# Reading a minibinder's interface with an ArsR family regulator

The surface this binder covers runs across helices, a connecting loop and neighbouring strands, mixing hydrophobic side chains with charged and polar ones. It belongs to an ArsR family transcriptional regulator from Caulobacteraceae, possibly one domain of the full protein. Every structure and binding effect described here is a model's plausible guess, and none has been measured.

Target sequence: MKTTLAERMRESLRLTILEHLGRLESRTINERVLRVVLRDMGQETATPVLRGELAWLERQGLIVLRDTETGCAIAVLTERGDLCQRGVTQEPGVERPALA

Starting minibinder, 84 residues: DDDDDKNRLLVIIIKKGGKARIFIYDSNDLKKPELKITVPEKNLKKPLKSLKDYEVLIKKKIEVDDRDNPGEMVEEIQIILRKK

Modelled complex:
Amino acid sequence: MKTTLAERMRESLRLTILEHLGRLESRTINERVLRVVLRDMGQETATPVLRGELAWLERQGLIVLRDTETGCAIAVLTERGDLCQRGVTQEPGVERPALA
Amino acid sequence: DDDDDKNRLLVIIIKKGGKARIFIYDSNDLKKPELKITVPEKNLKKPLKSLKDYEVLIKKKIEVDDRDNPGEMVEEIQIILRKK
């Protein structure tokens, strides 16, 4: 199957979300705060797009979402998500981090 | 289409054991905090005075798991600031 630009951008956004969670001491971030961080990183996202990617990440076990019913979810990085963003494991649908 | 103000800050405050840990990041780069300090909780206002030139865009209080004491929760405050 061909990989579109949109699919590549989703894979990159997914990695970016996981990486930023990994940099935070609590590995937890409020969705509204995350949206600002992503925008300031140059990864402008529409609200429904971010919600879809967070849901996708949760279905893969890479994050846990809390308070999804409130319109402002809280994303928590799992151990599996941390391994993925550090490049220890490879997850289909997530861009591989660059090797330093 | 980028924002014309790149001086937004992410401030994270974690309150535990009578102390507050304060992290200040440039919101476009979370690799290393620009400031990391610990103060007694009652002294929290003093370090935050240095941010008087910023306005609050987002302030959210959440509960997070205490990584040092599994099963316990601590309060964390996440704040987005913009320079006035």

Each mutant is made from, and compared with, the best design so far, called the baseline. Replacements always refer to the binder.

## R8K

What does lysine do in place of Arg8, on the first strand? The mutant is predicted to bind far more weakly. Arg8 forms a salt bridge with target Asp40, though it also lies near the like-charged target Arg39. With lysine, no reliable bound arrangement emerges. Since the charge is unchanged, arginine's reach or broad hydrogen-bonding group may matter.

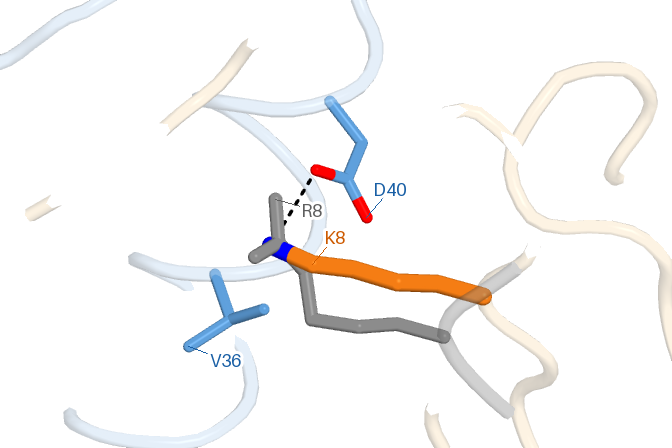
R8K beside target Val36 and Asp40, with the old side chain gray, the new one orange and target residues blue. Here and below, any dashes link polar atoms that lie close in one sampled model; only those that persist from model to model count as bonds in the text.

## R8Q and L10K

Suppose the first strand takes R8Q and L10K together? Predicted binding is much weaker, and the binder's placement becomes uncertain. Glutamine cannot keep the salt bridge to target Asp40, while lysine puts a charge where Leu10 grazes the hydrophobic target residues Leu24, Val33 and Val37. Either could be responsible.

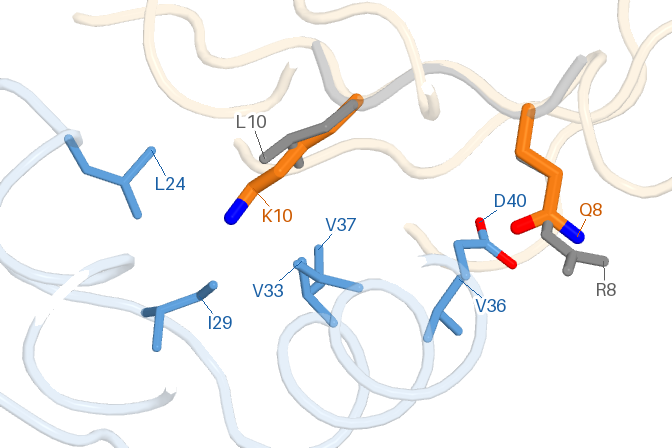
L10K and R8Q laid onto the baseline's pose, near target Leu24, Val33, Val37 and Asp40.

## I12F and Q78F

How do phenylalanines fare at positions 12 and 78, on the first and fifth strands? This mutant is expected to bind far more weakly and has no dependable docking position. Ile12 has no lasting target contact, but Gln78 hydrogen-bonds to the backbone of target Thr28 and Asn30 and rests against target Ile29. Phenylalanine cannot make those bonds, although added bulk at either position may also hurt.

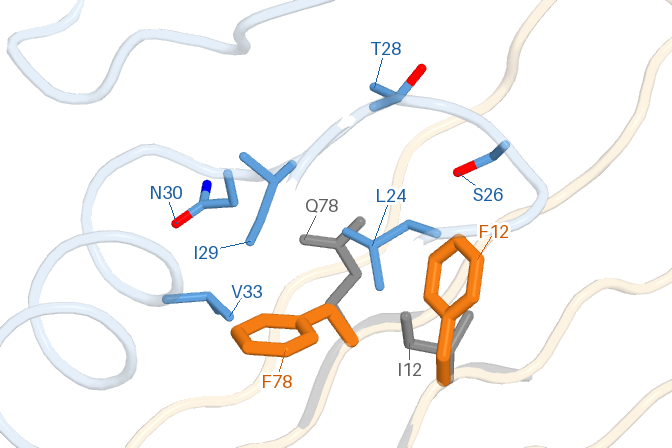
Q78F and I12F laid onto the baseline's pose, near target Leu24, Thr28, Ile29 and Asn30.

## I14L and R67P

What follows from I14L on the first strand and R67P in a loop? The model predicts much weaker binding and cannot place the binder with confidence. Ile14 lies against target Glu25, while Arg67 hydrogen-bonds to that residue's backbone and touches the like-charged target Arg27. Proline removes the donor and constrains the loop, but its effect cannot be separated from leucine's.

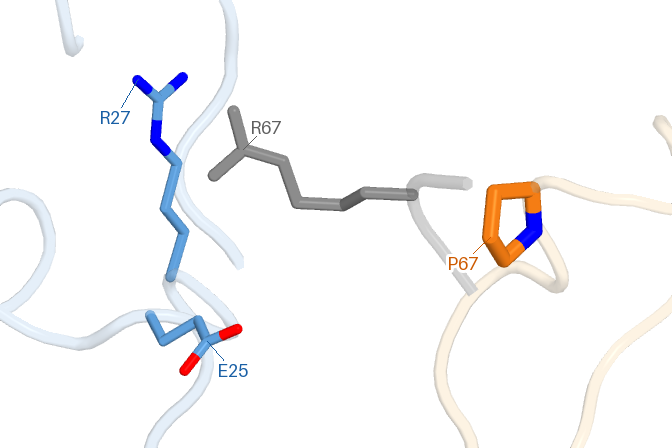
R67P laid onto the baseline's pose, beside target Glu25 and Arg27.

## L30M and E76R

What about L30M in a loop with E76R on the fifth strand? Computed binding weakens sharply, leaving no trustworthy complex. Leu30 nestles against target His20 and Val37, and Glu76 hydrogen-bonds to target Ser26. Methionine changes the hydrophobic shape, while arginine turns an acceptor into a positively charged donor; either could unsettle the fit.

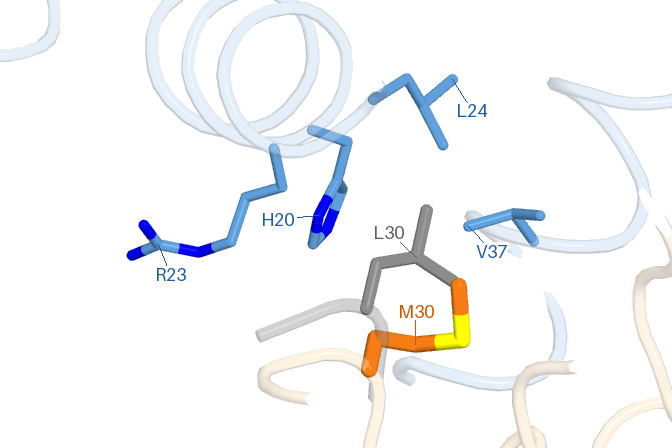
L30M laid onto the baseline's pose, among target His20, Arg23, Leu24 and Val37.

## D5S and R67H

How does the binder respond to the loop replacements D5S and R67H? It is predicted to bind more tightly, so both enter the baseline. Asp5 has no steady target contact, whereas Ser5 touches target Asp40. His67 gives up arginine's contacts with target Glu25 and Arg27, and binder Ile58 slips off target Val33. Removing a negative charge near Asp40 or a positive one near Arg27 could explain the gain.

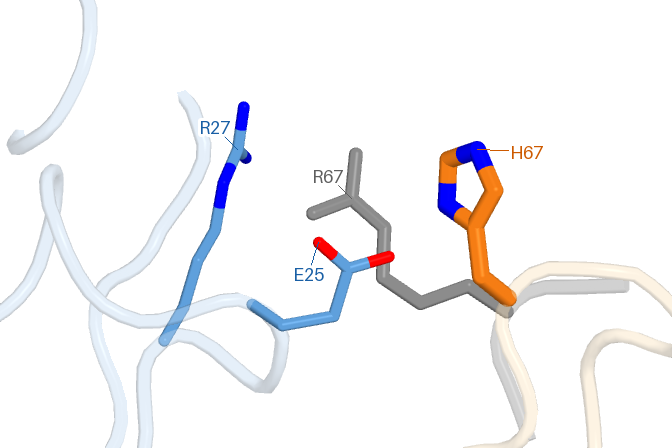
R67H beside target Glu25 and Arg27.

## F23A and I58M

What happens with F23A on the second strand and I58M on the fourth? Far weaker binding is predicted. Alanine loses the contact Phe23 makes with target Glu25. Met58 keeps isoleucine's contact with target Arg32 and adds Val33, while binder Gln78 gains a hydrogen bond to target Asn30. The lost aromatic ring is a plausible cause, though methionine may contribute.

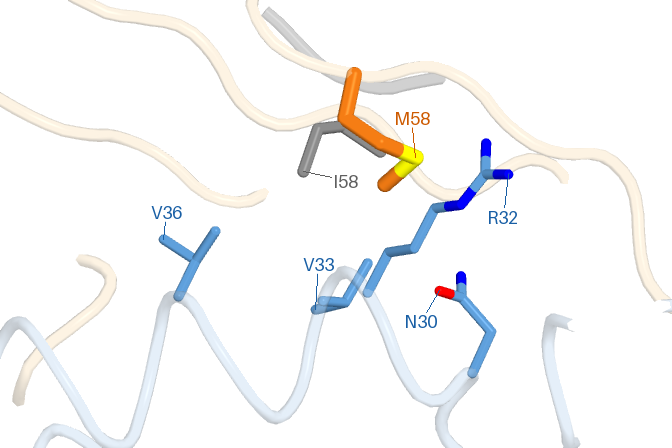
I58M among target Asn30, Arg32, Val33 and Val36.

## L10A

What does alanine alone do at position 10? The mutant is predicted to bind much more weakly, with no settled position on the target. Leu10 only brushes target Leu24, Val33 and Val37, so direct contacts hardly explain so large an effect. Its bulk may fill space beside this hydrophobic patch or support the binder's own sheet.

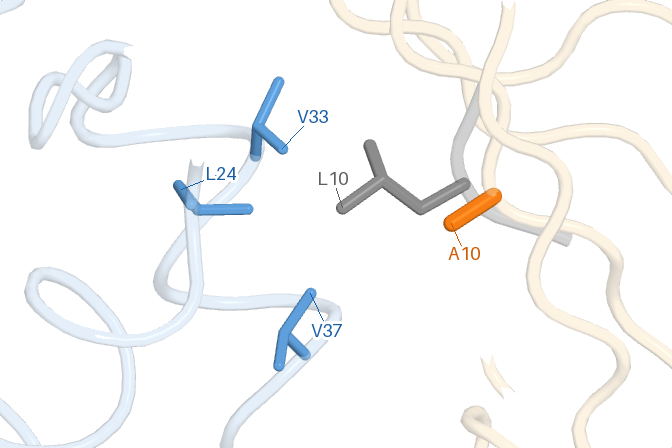
L10A laid onto the baseline's pose, near target Leu24, Val33 and Val37.

## P33L and I58V

How does P33L in a loop combine with I58V? Expected binding falls steeply, and the docking becomes unreliable. Pro33 makes no persistent target contact but may shape its loop. Ile58 leans on target Arg32, which the shorter valine may reach less well. The pair does not reveal which matters more.

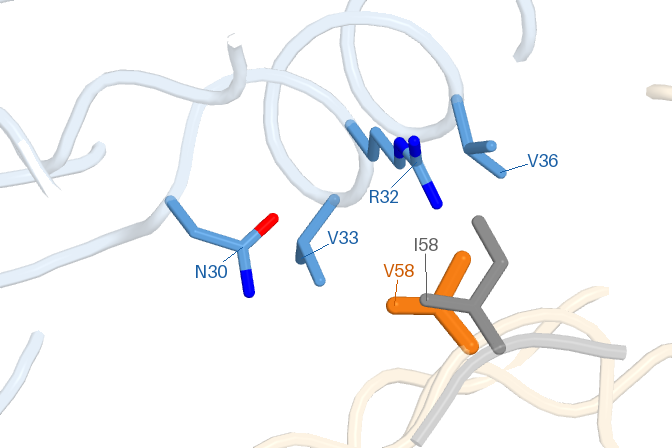
I58V near target Asn30, Arg32, Val33 and Val36.

## L30V

What if Leu30 becomes valine? The prediction is weaker binding. In this baseline, leucine touches target His20, Arg23 and Val37; valine keeps His20 and Arg23 but loses Val37. Being a carbon shorter, it is probably unable to span the space between them.

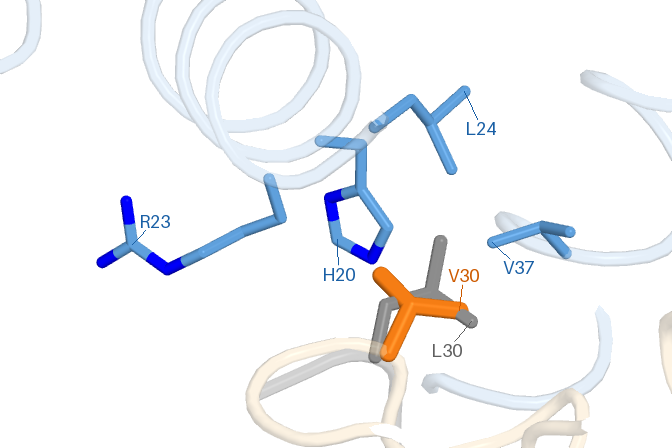
L30V among target His20, Arg23, Leu24 and Val37.

## K60E and H67R

What comes of K60E on the fourth strand, with H67R restoring the original arginine? Tighter binding is predicted, and this mutant becomes the baseline. Lys60 touches target Asn30 but sits near the positive target Arg32. Glu60 keeps the Asn30 contact and turns that repulsion into a salt bridge. Arg67 also recovers the hydrogen bond to target Glu25's backbone that histidine lacks. The charge reversal is an attractive explanation, but both may help.

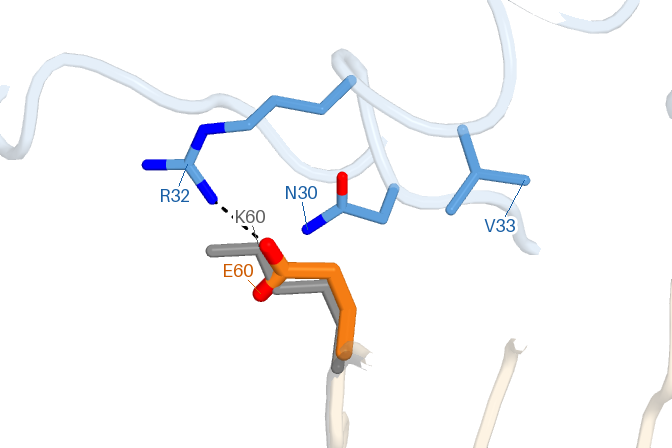
K60E beside target Asn30, Arg32 and Val33.

## E63K and I80L

How do E63K and I80L, on the fourth and fifth strands, compare with the baseline? They are predicted to weaken binding. Position 63 keeps its backbone hydrogen bond to target Arg66, although lysine brings a like charge toward it. Leu80 touches target Val33 and Val36, as isoleucine does. Elsewhere, binder Ile58 gains target Val33 while binder Leu30 loses target Val37, suggesting a shifted fit along the helix.

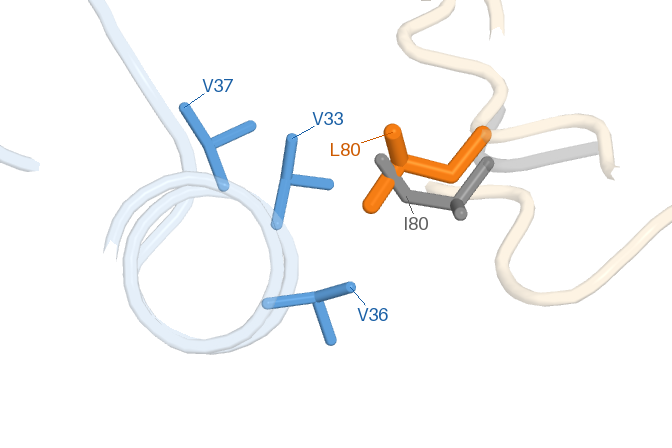
I80L beside target Val33, Val36 and Val37.

## E63I and Q78H

What is the effect of pairing E63I with Q78H? The mutant is computed to bind far more weakly. The backbone bond from position 63 to target Arg66 again survives. His78, however, only skims target Thr28, Ile29 and Val33, without glutamine's hydrogen bonds to the target backbone. New contacts from binder Ile12 to target Leu24 and binder Arg67 to target Arg27 do not compensate. The missing bonds are the likeliest cause, though Ile63 is not cleared.

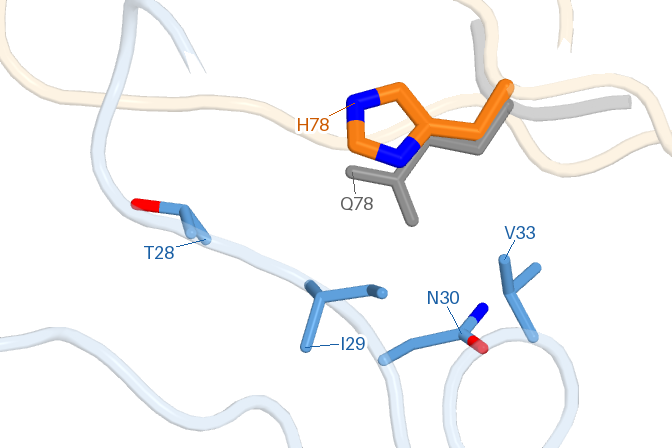
Q78H beside target Thr28, Ile29, Asn30 and Val33.

## I12V and E76Y

Where do I12V and E76Y leave the design? Its predicted binding is much weaker. Val12 makes faint new contact with target Leu24 and Ser26, and Tyr76 presses against Ser26 without glutamate's hydrogen bond. Binder Glu63 loses its backbone bond to target Arg66, and binder Val64 leaves target Ser26 and Thr28. The bulky ring may pry this edge apart, but it is not tested alone.

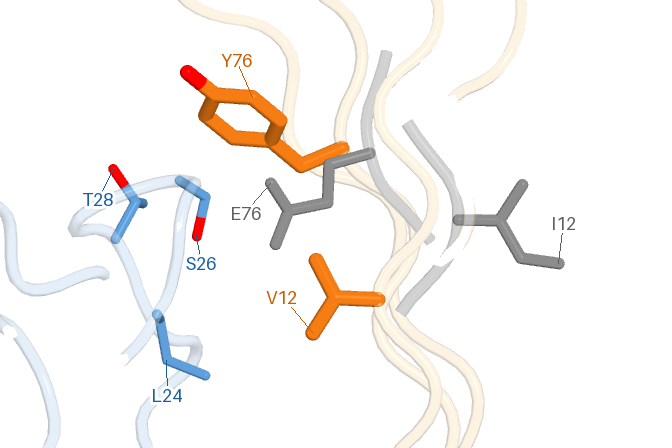
E76Y and I12V near target Leu24, Ser26 and Thr28.

## Q78T

What happens when threonine alone replaces Gln78? Binding is predicted to be far weaker, and no convincing complex forms. Threonine is polar but probably too short to reproduce glutamine's bonds to the backbone of target Thr28 and Asn30. Together with the phenylalanine and histidine mutants, this suggests that the site needs an amide at the right distance.

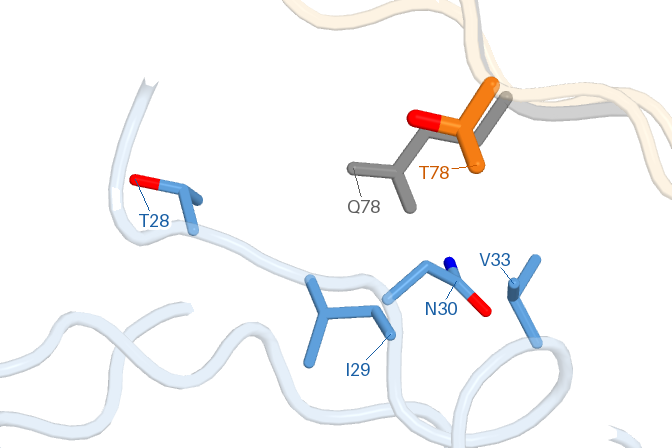
Q78T laid onto the baseline's pose, near target Thr28, Ile29, Asn30 and Val33.

## I80L

What does I80L do by itself? The model again expects weaker binding. Leucine retains target Val33 and Val36, and the same rearrangement recurs: binder Ile58 gains target Val33 and binder Leu30 loses target Val37. E63K is therefore unnecessary for that shift. Moving a side-chain branch seems enough to change how the binder sits on the helix.

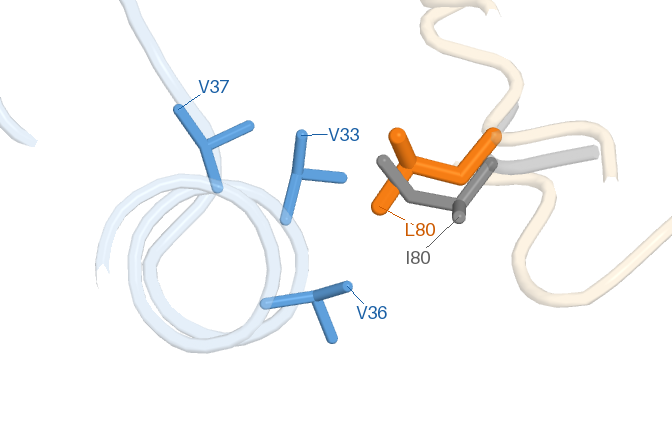
I80L on its own, beside target Val33, Val36 and Val37.

## N7A and E60W

How does N7A in a loop fare alongside E60W? This mutant is predicted to bind more weakly. Ala7 grazes target Val36 and Asp40, where asparagine has no steady contact. Trp60 keeps target Asn30 and reaches Cys72 but forfeits the salt bridge to Arg32. Binder Leu9 gains target Val33, binder Gln78 adds a bond to target Asn30, and binder Lys31 nears the like-charged target Arg23. The extra contact may be worth less than the lost charge pair, though alanine's share is unknown.

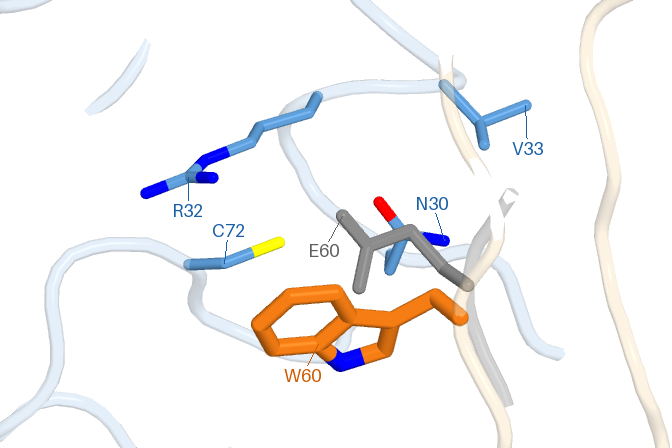
E60W among target Asn30, Arg32, Val33 and Cys72.

## N28I and I80L

What if the loop replacement N28I accompanies I80L? Predicted binding is weaker than the baseline's. Ile28 touches target Asp40 and Met41, as asparagine does, while Leu80 keeps target Val36 but loses Val33. Binder Arg8 gains packing against target Asp40 and binder Ile58 against target Val33, yet binder Leu30 again loses target Val37. I80L could account for the decline, so little can be concluded about N28I.

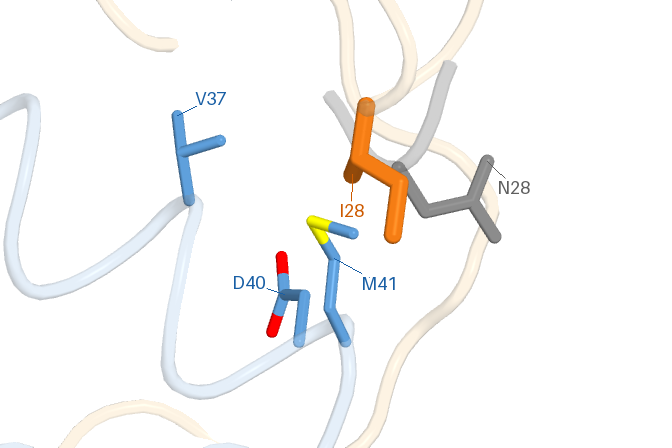
N28I beside target Val37, Asp40 and Met41.

## I13T

What does threonine do in place of Ile13, on the first strand? The mutant is predicted to bind more tightly and becomes the baseline. Neither side chain holds a target contact, and the only new feature is binder Lys31 approaching the like-charged target Arg23. The contacts do not explain the gain; an effect through the binder's own fold is possible.

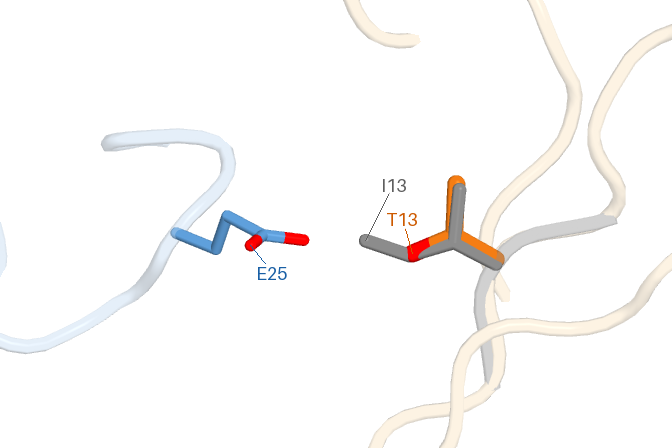
I13T with target Glu25.

## The resulting design and what the target favors

The best design carries D5S, I13T and K60E, with Arg67 restored. It is predicted to bind far more tightly than the start, through a confidently modelled interface.

Final sequence: DDDDSKNRLLVITIKKGGKARIFIYDSNDLKKPELKITVPEKNLKKPLKSLKDYEVLIKEKIEVDDRDNPGEMVEEIQIILRKK

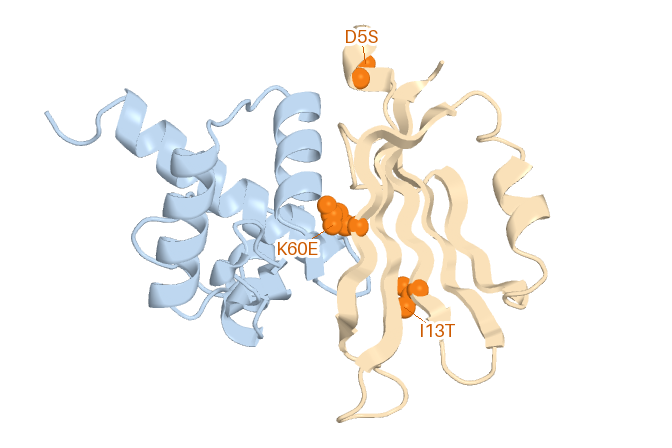
The final complex, with the target pale blue, the binder pale orange and side chains that differ from the start as orange spheres.

The predictions favor closely fitted hydrophobic side chains along the target's helices: binder Leu30 reaching target His20 and Val37, Ile80 against target Val33 and Val36, and Leu10 beside the same patch. Shortening Leu10 or Leu30, or exchanging Ile80 for leucine, weakens predicted binding.

Among polar positions, the clearest preference is for binder Gln78, whose amide meets the backbone of target Thr28 and Asn30. Mutants with paired replacements give more tentative support to an acid at 60 facing target Arg32, Glu76 bonding to target Ser26, Phe23 against target Glu25 and Ile58 against target Arg32. Binder Glu63 adds a backbone bond to target Arg66. In the final model, binder Asn7 and Ser27 hydrogen-bond to target Asp40; Arg8 no longer shows a steady contact there, but its earlier sensitivity argues for keeping it.

The predictions discourage a positive charge facing target Arg32, and trading well-placed hydrogen bonds or salt bridges for bulky rings. They favor side chains whose length, branching and charge match their site over those that merely touch more of the target.